# DUF3658 domain-containing protein (Bacillales): nanobody interface notes

## The surface under the nanobody

The nanobody covers a patch where helices meet loops on the DUF3658 domain-containing protein from Bacillales. The patch is mixed in character: positively charged side chains on one side, a tyrosine and small polar residues on another, and an acidic residue between them. Much of it is exposed backbone, which a binder can reach with hydrogen bonds. Everything said here about structure and binding is a computer prediction; nothing has been measured in the laboratory.

Target sequence: MQAVNENYYDDLIVRTAHKLHAKQKEKEFIKSGRIIGDVYGQIDTSVGDAFLEYRLRSLVYEGVFEIKGIPKGMRYYSVKLK

Starting nanobody sequence: QVQLVESGGGLVQAGDSLRLSCAASGRTISGDTMGWFRQALGKEREFVAVISSSDGDTYYTDSVKGRFTISRDNAKNTVYLQMNSLKPEDTAVYYCARTKPFYDDDDYTASFVKYWGQGTQVTVSS

Computed backbone of the complex, before any changes:
Amino acid sequence: MQAVNENYYDDLIVRTAHKLHAKQKEKEFIKSGRIIGDVYGQIDTSVGDAFLEYRLRSLVYEGVFEIKGIPKGMRYYSVKLK
Amino acid sequence: QVQLVESGGGLVQAGDSLRLSCAASGRTISGDTMGWFRQALGKEREFVAVISSSDGDTYYTDSVKGRFTISRDNAKNTVYLQMNSLKPEDTAVYYCARTKPFYDDDDYTASFVKYWGQGTQVTVSS
């Protein structure tokens, strides 16, 4: 685990989701792997994609995102900003 | 910084098996999506296999499905490629790679790779 607050990347996750929603004609669920992949491409890769997914699932639990699917892996669920 | 060192390549006959290893150092790779790519003479690097960071799901290019198996041993910080039923068309330099997370579709390309290994040559004679 990096020596930063564990929520350090949460804002980037949310902002990335906002940008992806802005490209949709109507706001729809986005595959979790797409959000995490886009975030991964924007950072210096000091954290792994499993950590970023952990943070996305935490944001779902906190009510920031709606979820569709089963969160057993990035290809099995989608999220949408509330 | 991660350093990736492949080993296990060599000259074999068609139908033989080889196991490639990719030892990682400088970073624990258990939270990373890892993959294997290969480059045949005169061609671009192409995707072979990927293993997910979190759930161990795997995905393979069509030409190796059923013959190749990607795996990892997190205690050894190592990724493997077991290659069975080798064919001359499998001849290539094989590269271990840290790549984008696996999320759906089959569209992996070299442009998604963050870090490459040095490569190990696999030559399959007929």
């Amino acid at each position: 685990m990096q020596a930063v607050n564990e929520n350090y990347y949460d804002d980037l996750i949310v902002r990335t989701a906002h940008k992806l929603h802005a490209k949709q004609k109507e706001k729809e669920f986005i595959k979790s792997g797409r959000i995490i992949g886009d975030v991964y491409g924007q950072i210096d890769t000091s954290v792994g994609d499993a950590f970023l997914e952990y943070r996305l699932r935490s944001l779902v639990y906190e009510g920031v995102f709606e979820i569709k699917g089963i969160p057993k892996g990035m290809r099995y669920y989608s999220v949408k900003l509330k | 910084q991660v350093q990736l060192v492949e080993s296990g390549g060599g000259l074999v006959q068609a139908g033989d098996s080889l196991r490639l290893s990719c030892a990682a150092s400088g970073r624990t790779i258990s939270g990373d999506t890892m993959g294997w790519f290969r480059q045949a003479l005169g061609k671009e690097r192409e995707f072979v296999a990927v293993i997910s960071s979190s759930d161990g799901d795997t995905y393979y290019t069509d030409s190796v499905k059923g013959r190749f198996t990607i795996s990892r041993d997190n205690a050894k910080n190592t990724v493997y490629l077991q290659m069975n039923s080798l064919k001359p068309e499998d001849t290539a330099v094989y590269y271990c790679a840290r790549t984008k997370p696996f999320y759906d579709d089959d569209d992996y390309t070299a442009s998604f790779v963050k870090y490459w290994g040095q490569g190990t040559q696999v030559t399959v004679s007929s």

Numbering simply counts along each chain, not by an antibody scheme. In the starting model, CDR1 and CDR2 of the binder sit over the target's Asp49. Binder Gly31 pairs backbone to backbone with target Asp49 and Ala50, while binder Thr33 and Ser53 hydrogen-bond to Asp49. Binder Arg27 reaches the backbone of target Thr45 and Ser46, and binder Asp57 forms a salt bridge with target Arg75. CDR3 spans the rest, from target Lys31 and Arg34 across to Tyr40 and Thr45. This starting nanobody is the first working design.

## CDR3 beside target Arg34 and Arg75

The first variant puts tyrosine in place of Phe102, in CDR3. The predicted affinity is about the same, so the working design stays as it is. Phe102 lies against target Arg75; Tyr102 only grazes Arg75 and Gly33. The substitution adds a hydroxyl but keeps the aromatic ring, which probably explains why so little changes.

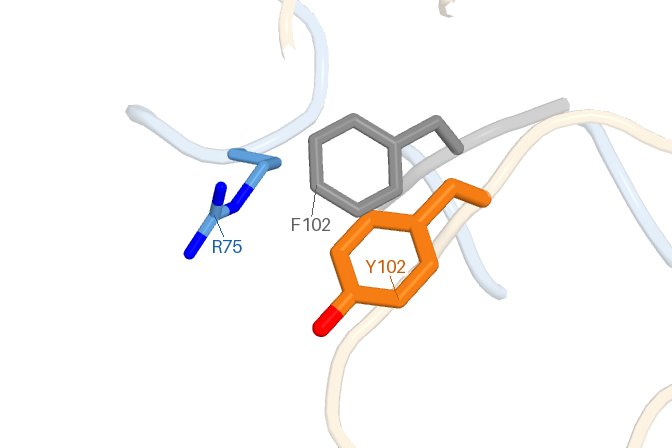
Tyrosine (orange) in place of Phe102 (gray), with target Arg75 in blue. In every panel, a dashed line is a polar contact in that particular model; the text counts only contacts that most of the models share.

Next comes tryptophan in place of Tyr103, the neighboring CDR3 residue. Again the modelled interface neither improves nor deteriorates appreciably, and the substitution is not kept. Tyr103 rests on target Gly33 and Arg34, whereas Trp103 makes only light contact with Arg34. One large, mostly nonpolar side chain replaces another, which may be enough to hold the prediction level.

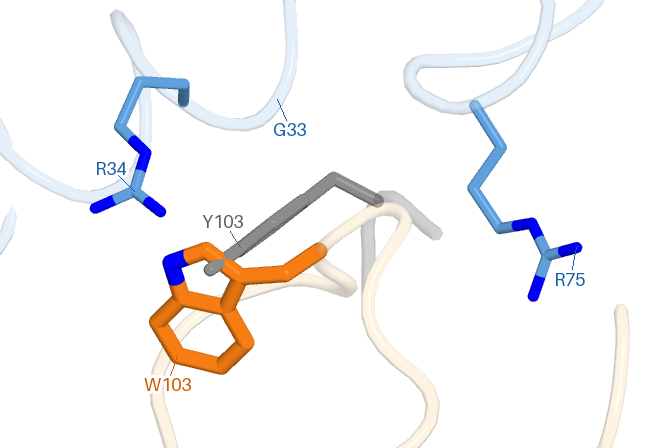
Tryptophan in place of Tyr103, with target Gly33, Arg34 and Arg75.

## CDR3 beside target Tyr40 and Thr45

This variant carries two substitutions: lysine in place of Arg98 and glutamate in place of Lys114. Together they are expected to reduce affinity, and the working design is unchanged. Arg98 hydrogen-bonds to target Tyr40 and Thr45 and to the backbone of Val47, while the Lys114 side chain hydrogen-bonds to the backbone of Tyr40. In the variant, neither new side chain has a placement that can be trusted. The reversed charge at 114 is a plausible cause, but the pair is not separated here.

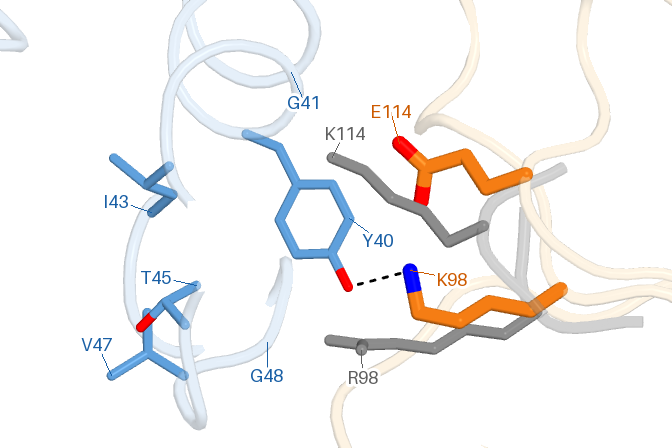
Lysine in place of Arg98 and glutamate in place of Lys114, with target Tyr40, Gly41, Ile43, Thr45, Val47 and Gly48.

## CDR1 and CDR2, with the tip of CDR3

Here aspartate stands in place of Arg27 in CDR1, and lysine in place of Ser53 in CDR2. The modelled interface deteriorates, and neither substitution is carried forward. Arg27 had used its side chain to hydrogen-bond to the backbone of target Thr45 and Ser46; Ser53 had hydrogen-bonded to target Asp49. The model gives no dependable position for either replacement. Aspartate is shorter than arginine and opposite in charge, so the loss of that reach may contribute, though the share of each substitution is unknown.

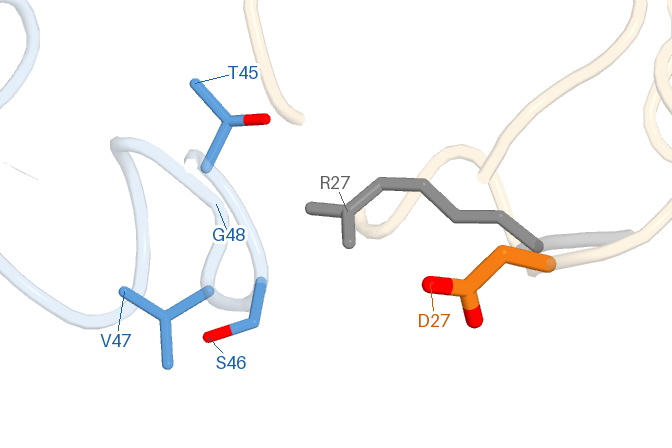
Aspartate in place of Arg27, the variant laid onto the earlier design's pose, with target Thr45, Ser46, Val47 and Gly48.

Back at the CDR3 tip, methionine in place of Tyr103 leaves the predicted affinity roughly level, and tyrosine stays. Both side chains lie against the same target residues, Gly33 and Arg34. Methionine has no ring but is long and nonpolar, which suggests that bulk matters more than aromaticity at this position.

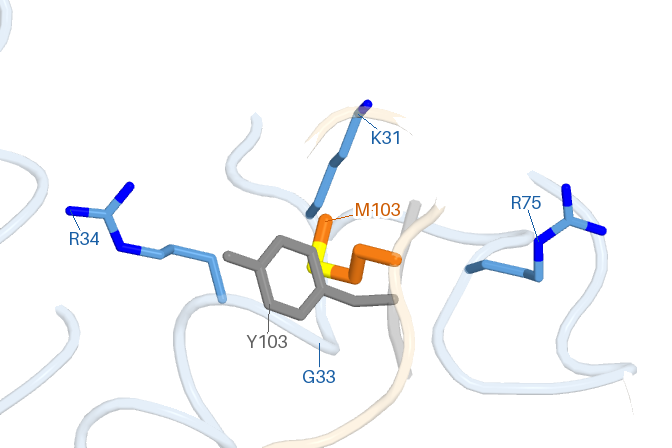
Methionine in place of Tyr103, with target Lys31, Gly33, Arg34 and Arg75.

In CDR1, the next variant has histidine in place of Asp32. It is expected to enhance affinity by a large margin and becomes the new working design. Asp32 merely brushes target Gly48 and Asp49. His32 hydrogen-bonds to target Tyr40 and lies against both Tyr40 and Gly48, although binder Arg98 loses its packing on Thr45. The likely advantage is a side chain that combines a flat ring with polar atoms, suited to a neighboring tyrosine.

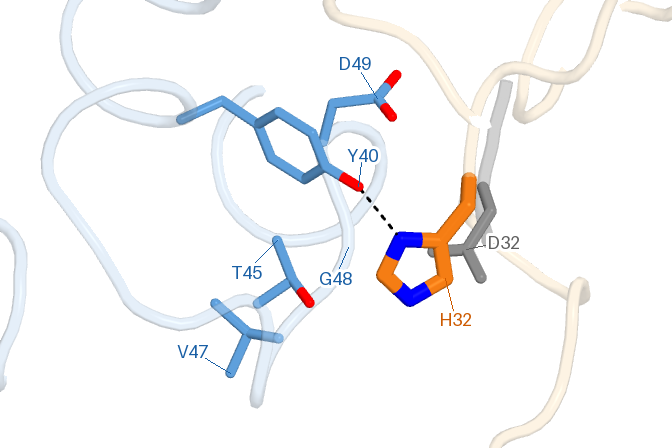
Histidine in place of Asp32, with target Tyr40, Thr45, Val47, Gly48 and Asp49.

With His32 in place, a variant combines alanine in place of Thr33 with proline in place of Tyr103. Predicted affinity drops sharply, and the working design keeps both original residues. Thr33 hydrogen-bonds to target Asp49 through its backbone and its side chain, and Tyr103 covers Gly33 and Arg34. Neither Ala33 nor Pro103 is placed reliably. Alanine lacks the threonine hydroxyl and proline is much smaller than tyrosine; either loss could matter, and the variant cannot say which dominates.

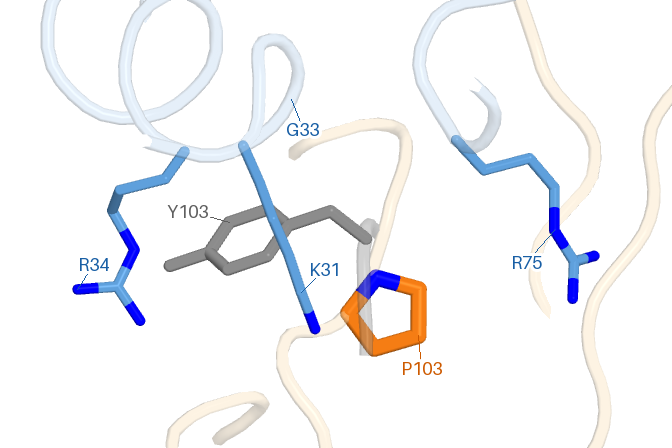
Proline in place of Tyr103, with target Lys31, Gly33, Arg34 and Arg75.

## CDR3 between target Lys31 and Tyr40

Tyrosine in place of Asp104 makes no clear difference to the modelled interface, so aspartate remains. The contacts, however, are rearranged. Asp104 forms a salt bridge with target Lys31; Tyr104 instead hydrogen-bonds to target Arg75 and lies against it, and binder His32 gains packing on Thr45. The new contacts may simply offset the lost charge pairing.

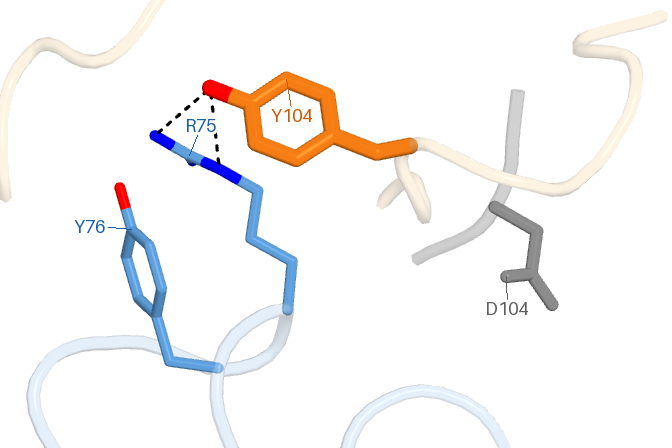
Tyrosine in place of Asp104, the old binder laid onto the new pose, with target Arg75 and Tyr76.

Three CDR3 substitutions then arrive together: tryptophan in place of Arg98, arginine in place of Tyr103, and serine in place of Lys114. This variant is expected to reduce affinity severely, and none of the three is adopted. Trp98 does hydrogen-bond to target Tyr40, and binder Arg27 gains contact with Thr45. Against that, Arg103 no longer holds on to Gly33 and Arg34, and Ser114 loses the lysine's hydrogen bonds to the backbone of Tyr40 and Ile43. Serine is probably too short to replace lysine there, but the damage cannot be assigned to one position.

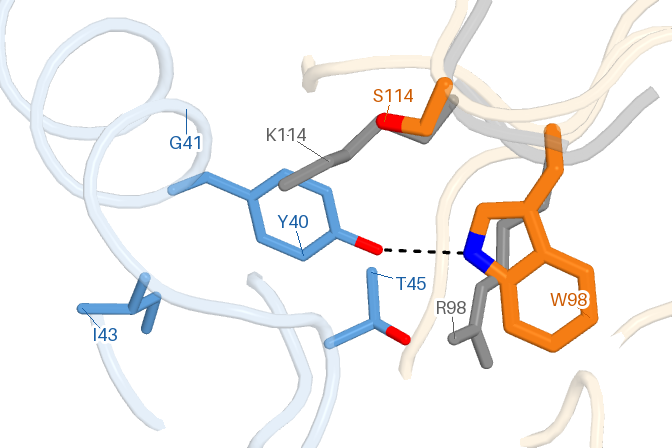
Tryptophan in place of Arg98 and serine in place of Lys114, with target Tyr40, Gly41, Ile43 and Thr45.

## CDR1 and CDR2 over target Asp49

This variant places glutamine in place of His32 and glycine in place of Ser53. Predicted affinity falls steeply, leaving histidine and serine in the working design. The losses at stake are His32's contacts with target Tyr40 and Gly48, and Ser53's hydrogen bond to target Asp49. Neither replacement settles into a credible position. Glutamine is polar but has no ring, and glycine has no side chain to offer, so both may weaken the fit; their effects remain entangled.

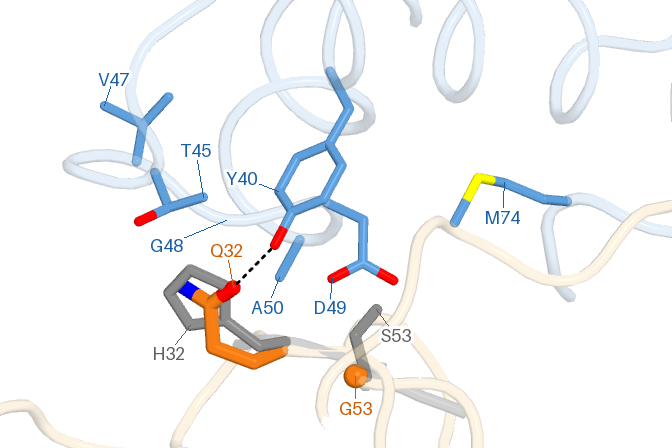
Glutamine in place of His32 and glycine in place of Ser53, with target Tyr40, Thr45, Val47, Gly48, Asp49, Ala50 and Met74.

## The CDR2 edge and the far side of CDR3

Two acids are lengthened in the next variant, with glutamate in place of both Asp55 in CDR2 and Asp105 in CDR3. The modelled interface improves, and the pair is carried forward together. The contacts do not explain why: Asp105 gives up a salt bridge with target Arg75, Asp55 gives up only light touches on Lys72, Gly73 and Tyr76, and neither glutamate makes a lasting contact. The one visible gain is elsewhere, where binder His32 packs on target Thr45.

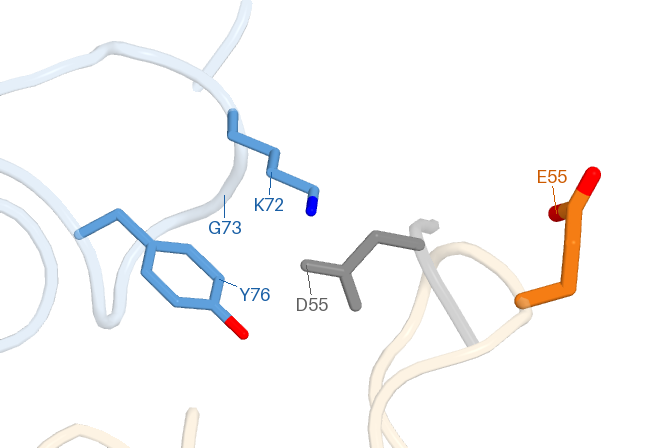
Glutamate in place of Asp55, with target Lys72, Gly73 and Tyr76.

The following variant has asparagine in place of Ser54, glycine in place of Thr109 and isoleucine in place of Tyr115. It is expected to enhance affinity, and all three substitutions enter the working design. Asn54 now lies against target Ala50, where Ser54 had no steady partner; the larger side chain may help it reach. Position 109 touches nothing on the target before or after. Ile115 gives up the tyrosine's hydrogen bond to target Thr45 and only skims that residue, so the gain belongs to the group rather than to any one member.

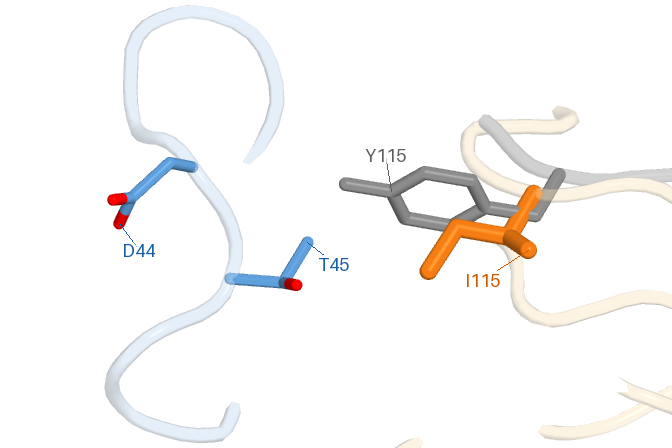
Isoleucine in place of Tyr115, with target Asp44 and Thr45.

## The outer rim of CDR1 and CDR2

Arginine in place of Ser30 and aspartate in place of Glu55 are tested as a pair. The prediction hardly moves, and the working design keeps serine and glutamate. Neither residue at position 30 holds a target contact, and both acids at 55 make the same faint contact with target Lys72 and Gly73. With the negative charge kept at 55, a similar result is unsurprising.

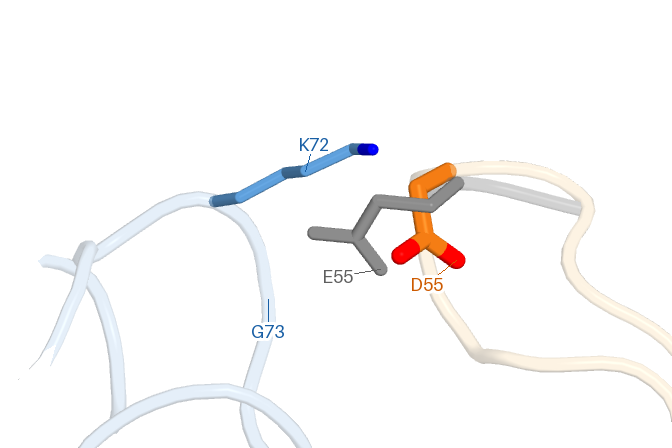
Aspartate in place of Glu55, with target Lys72 and Gly73.

Aspartate in place of Glu55 is also modelled alone. Affinity is again expected to be about the same, and glutamate stays. The light contacts with target Lys72 and Gly73 persist. In this background, then, the extra length of glutamate brings no visible benefit, which casts doubt on position 55 as the source of the earlier paired gain.

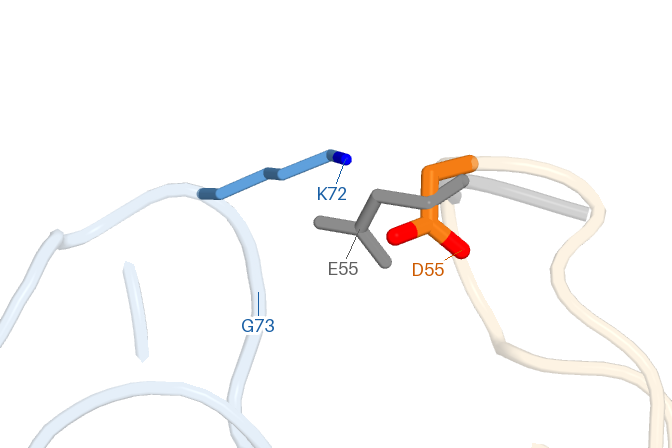
Aspartate in place of Glu55 as a single substitution, with target Lys72 and Gly73.

Its partner, arginine in place of Ser30, is likewise modelled alone. No meaningful shift in predicted affinity follows, and serine is retained. Neither side chain finds a steady partner on the target, consistent with a position outside the working contact area.

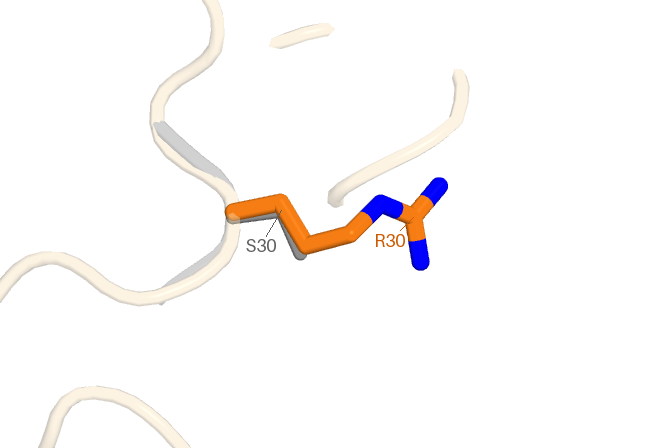
Arginine in place of Ser30, with no target residue close enough to be drawn.

## CDR3 beside target Arg75

At position 102, leucine in place of Phe102 is expected to reduce affinity drastically, so phenylalanine remains. Phe102 only grazes target Arg75 in this background, and Leu102 loses even that. The missing aromatic ring is a reasonable suspect, since tyrosine was tolerated here, but so slight a contact does not account for so large a drop.

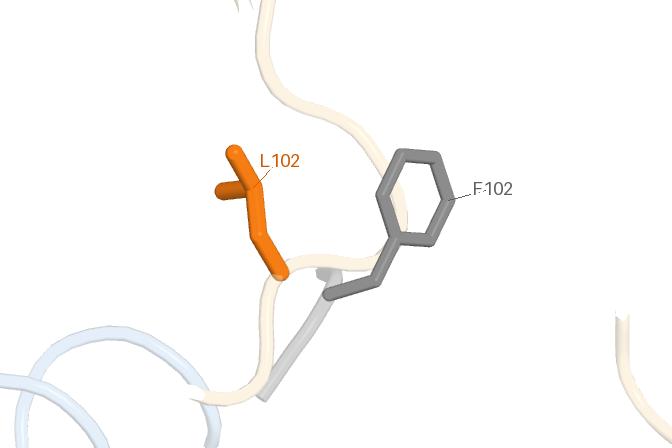
Leucine in place of Phe102, with no target residue close enough to be drawn.

## The resulting nanobody

The best design overall is the one carrying His32, Asn54, Glu55, Glu105, Gly109 and Ile115. Its predicted affinity is far better than that of the starting nanobody, and its modelled interface is confident.

Final nanobody sequence: QVQLVESGGGLVQAGDSLRLSCAASGRTISGHTMGWFRQALGKEREFVAVISSNEGDTYYTDSVKGRFTISRDNAKNTVYLQMNSLKPEDTAVYYCARTKPFYDEDDYGASFVKIWGQGTQVTVSS

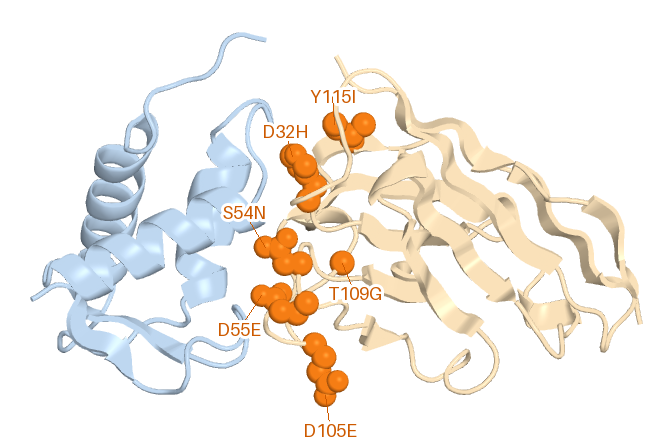
The whole final complex, with the target in pale blue, the binder in pale orange and the side chains that differ from the start as orange spheres.

## What this surface wants from a binder

The predictions favor a polar, ring-bearing side chain at binder position 32, beside target Tyr40, Thr45 and Gly48. Histidine is clearly preferred to aspartate; glutamine fares badly, though only alongside a change at Ser53.

Over target Asp49, they favor keeping the small hydroxyl residues Thr33 and Ser53. Every variant that alters either one declines, but always with a second substitution present, so their individual worth is unproven. Asn54 adds packing on Ala50 and belongs to a favorable group.

In CDR3, long positively charged side chains at 98 and 114 look worth keeping near target Tyr40 and Thr45. The case is strongest for Lys114, which reaches exposed backbone; glutamate and serine there both accompany losses. Arg27 may also merit keeping, on thinner evidence.

Over target Gly33 and Arg34, position 103 accepts tyrosine, tryptophan or methionine, so bulk seems to suffice; proline and arginine appear only in combinations that fail in the model. Position 102 favors an aromatic residue over leucine.

Some positions leave room for choice. Residue 104 can be aspartate or tyrosine, residue 55 either acid, and residue 30 serine or arginine. The things to avoid are trimming or reversing the charged CDR3 anchors, removing the ring at 102, and assuming that every lost contact costs affinity: the paired glutamates are predicted to help even as a salt bridge to target Arg75 disappears.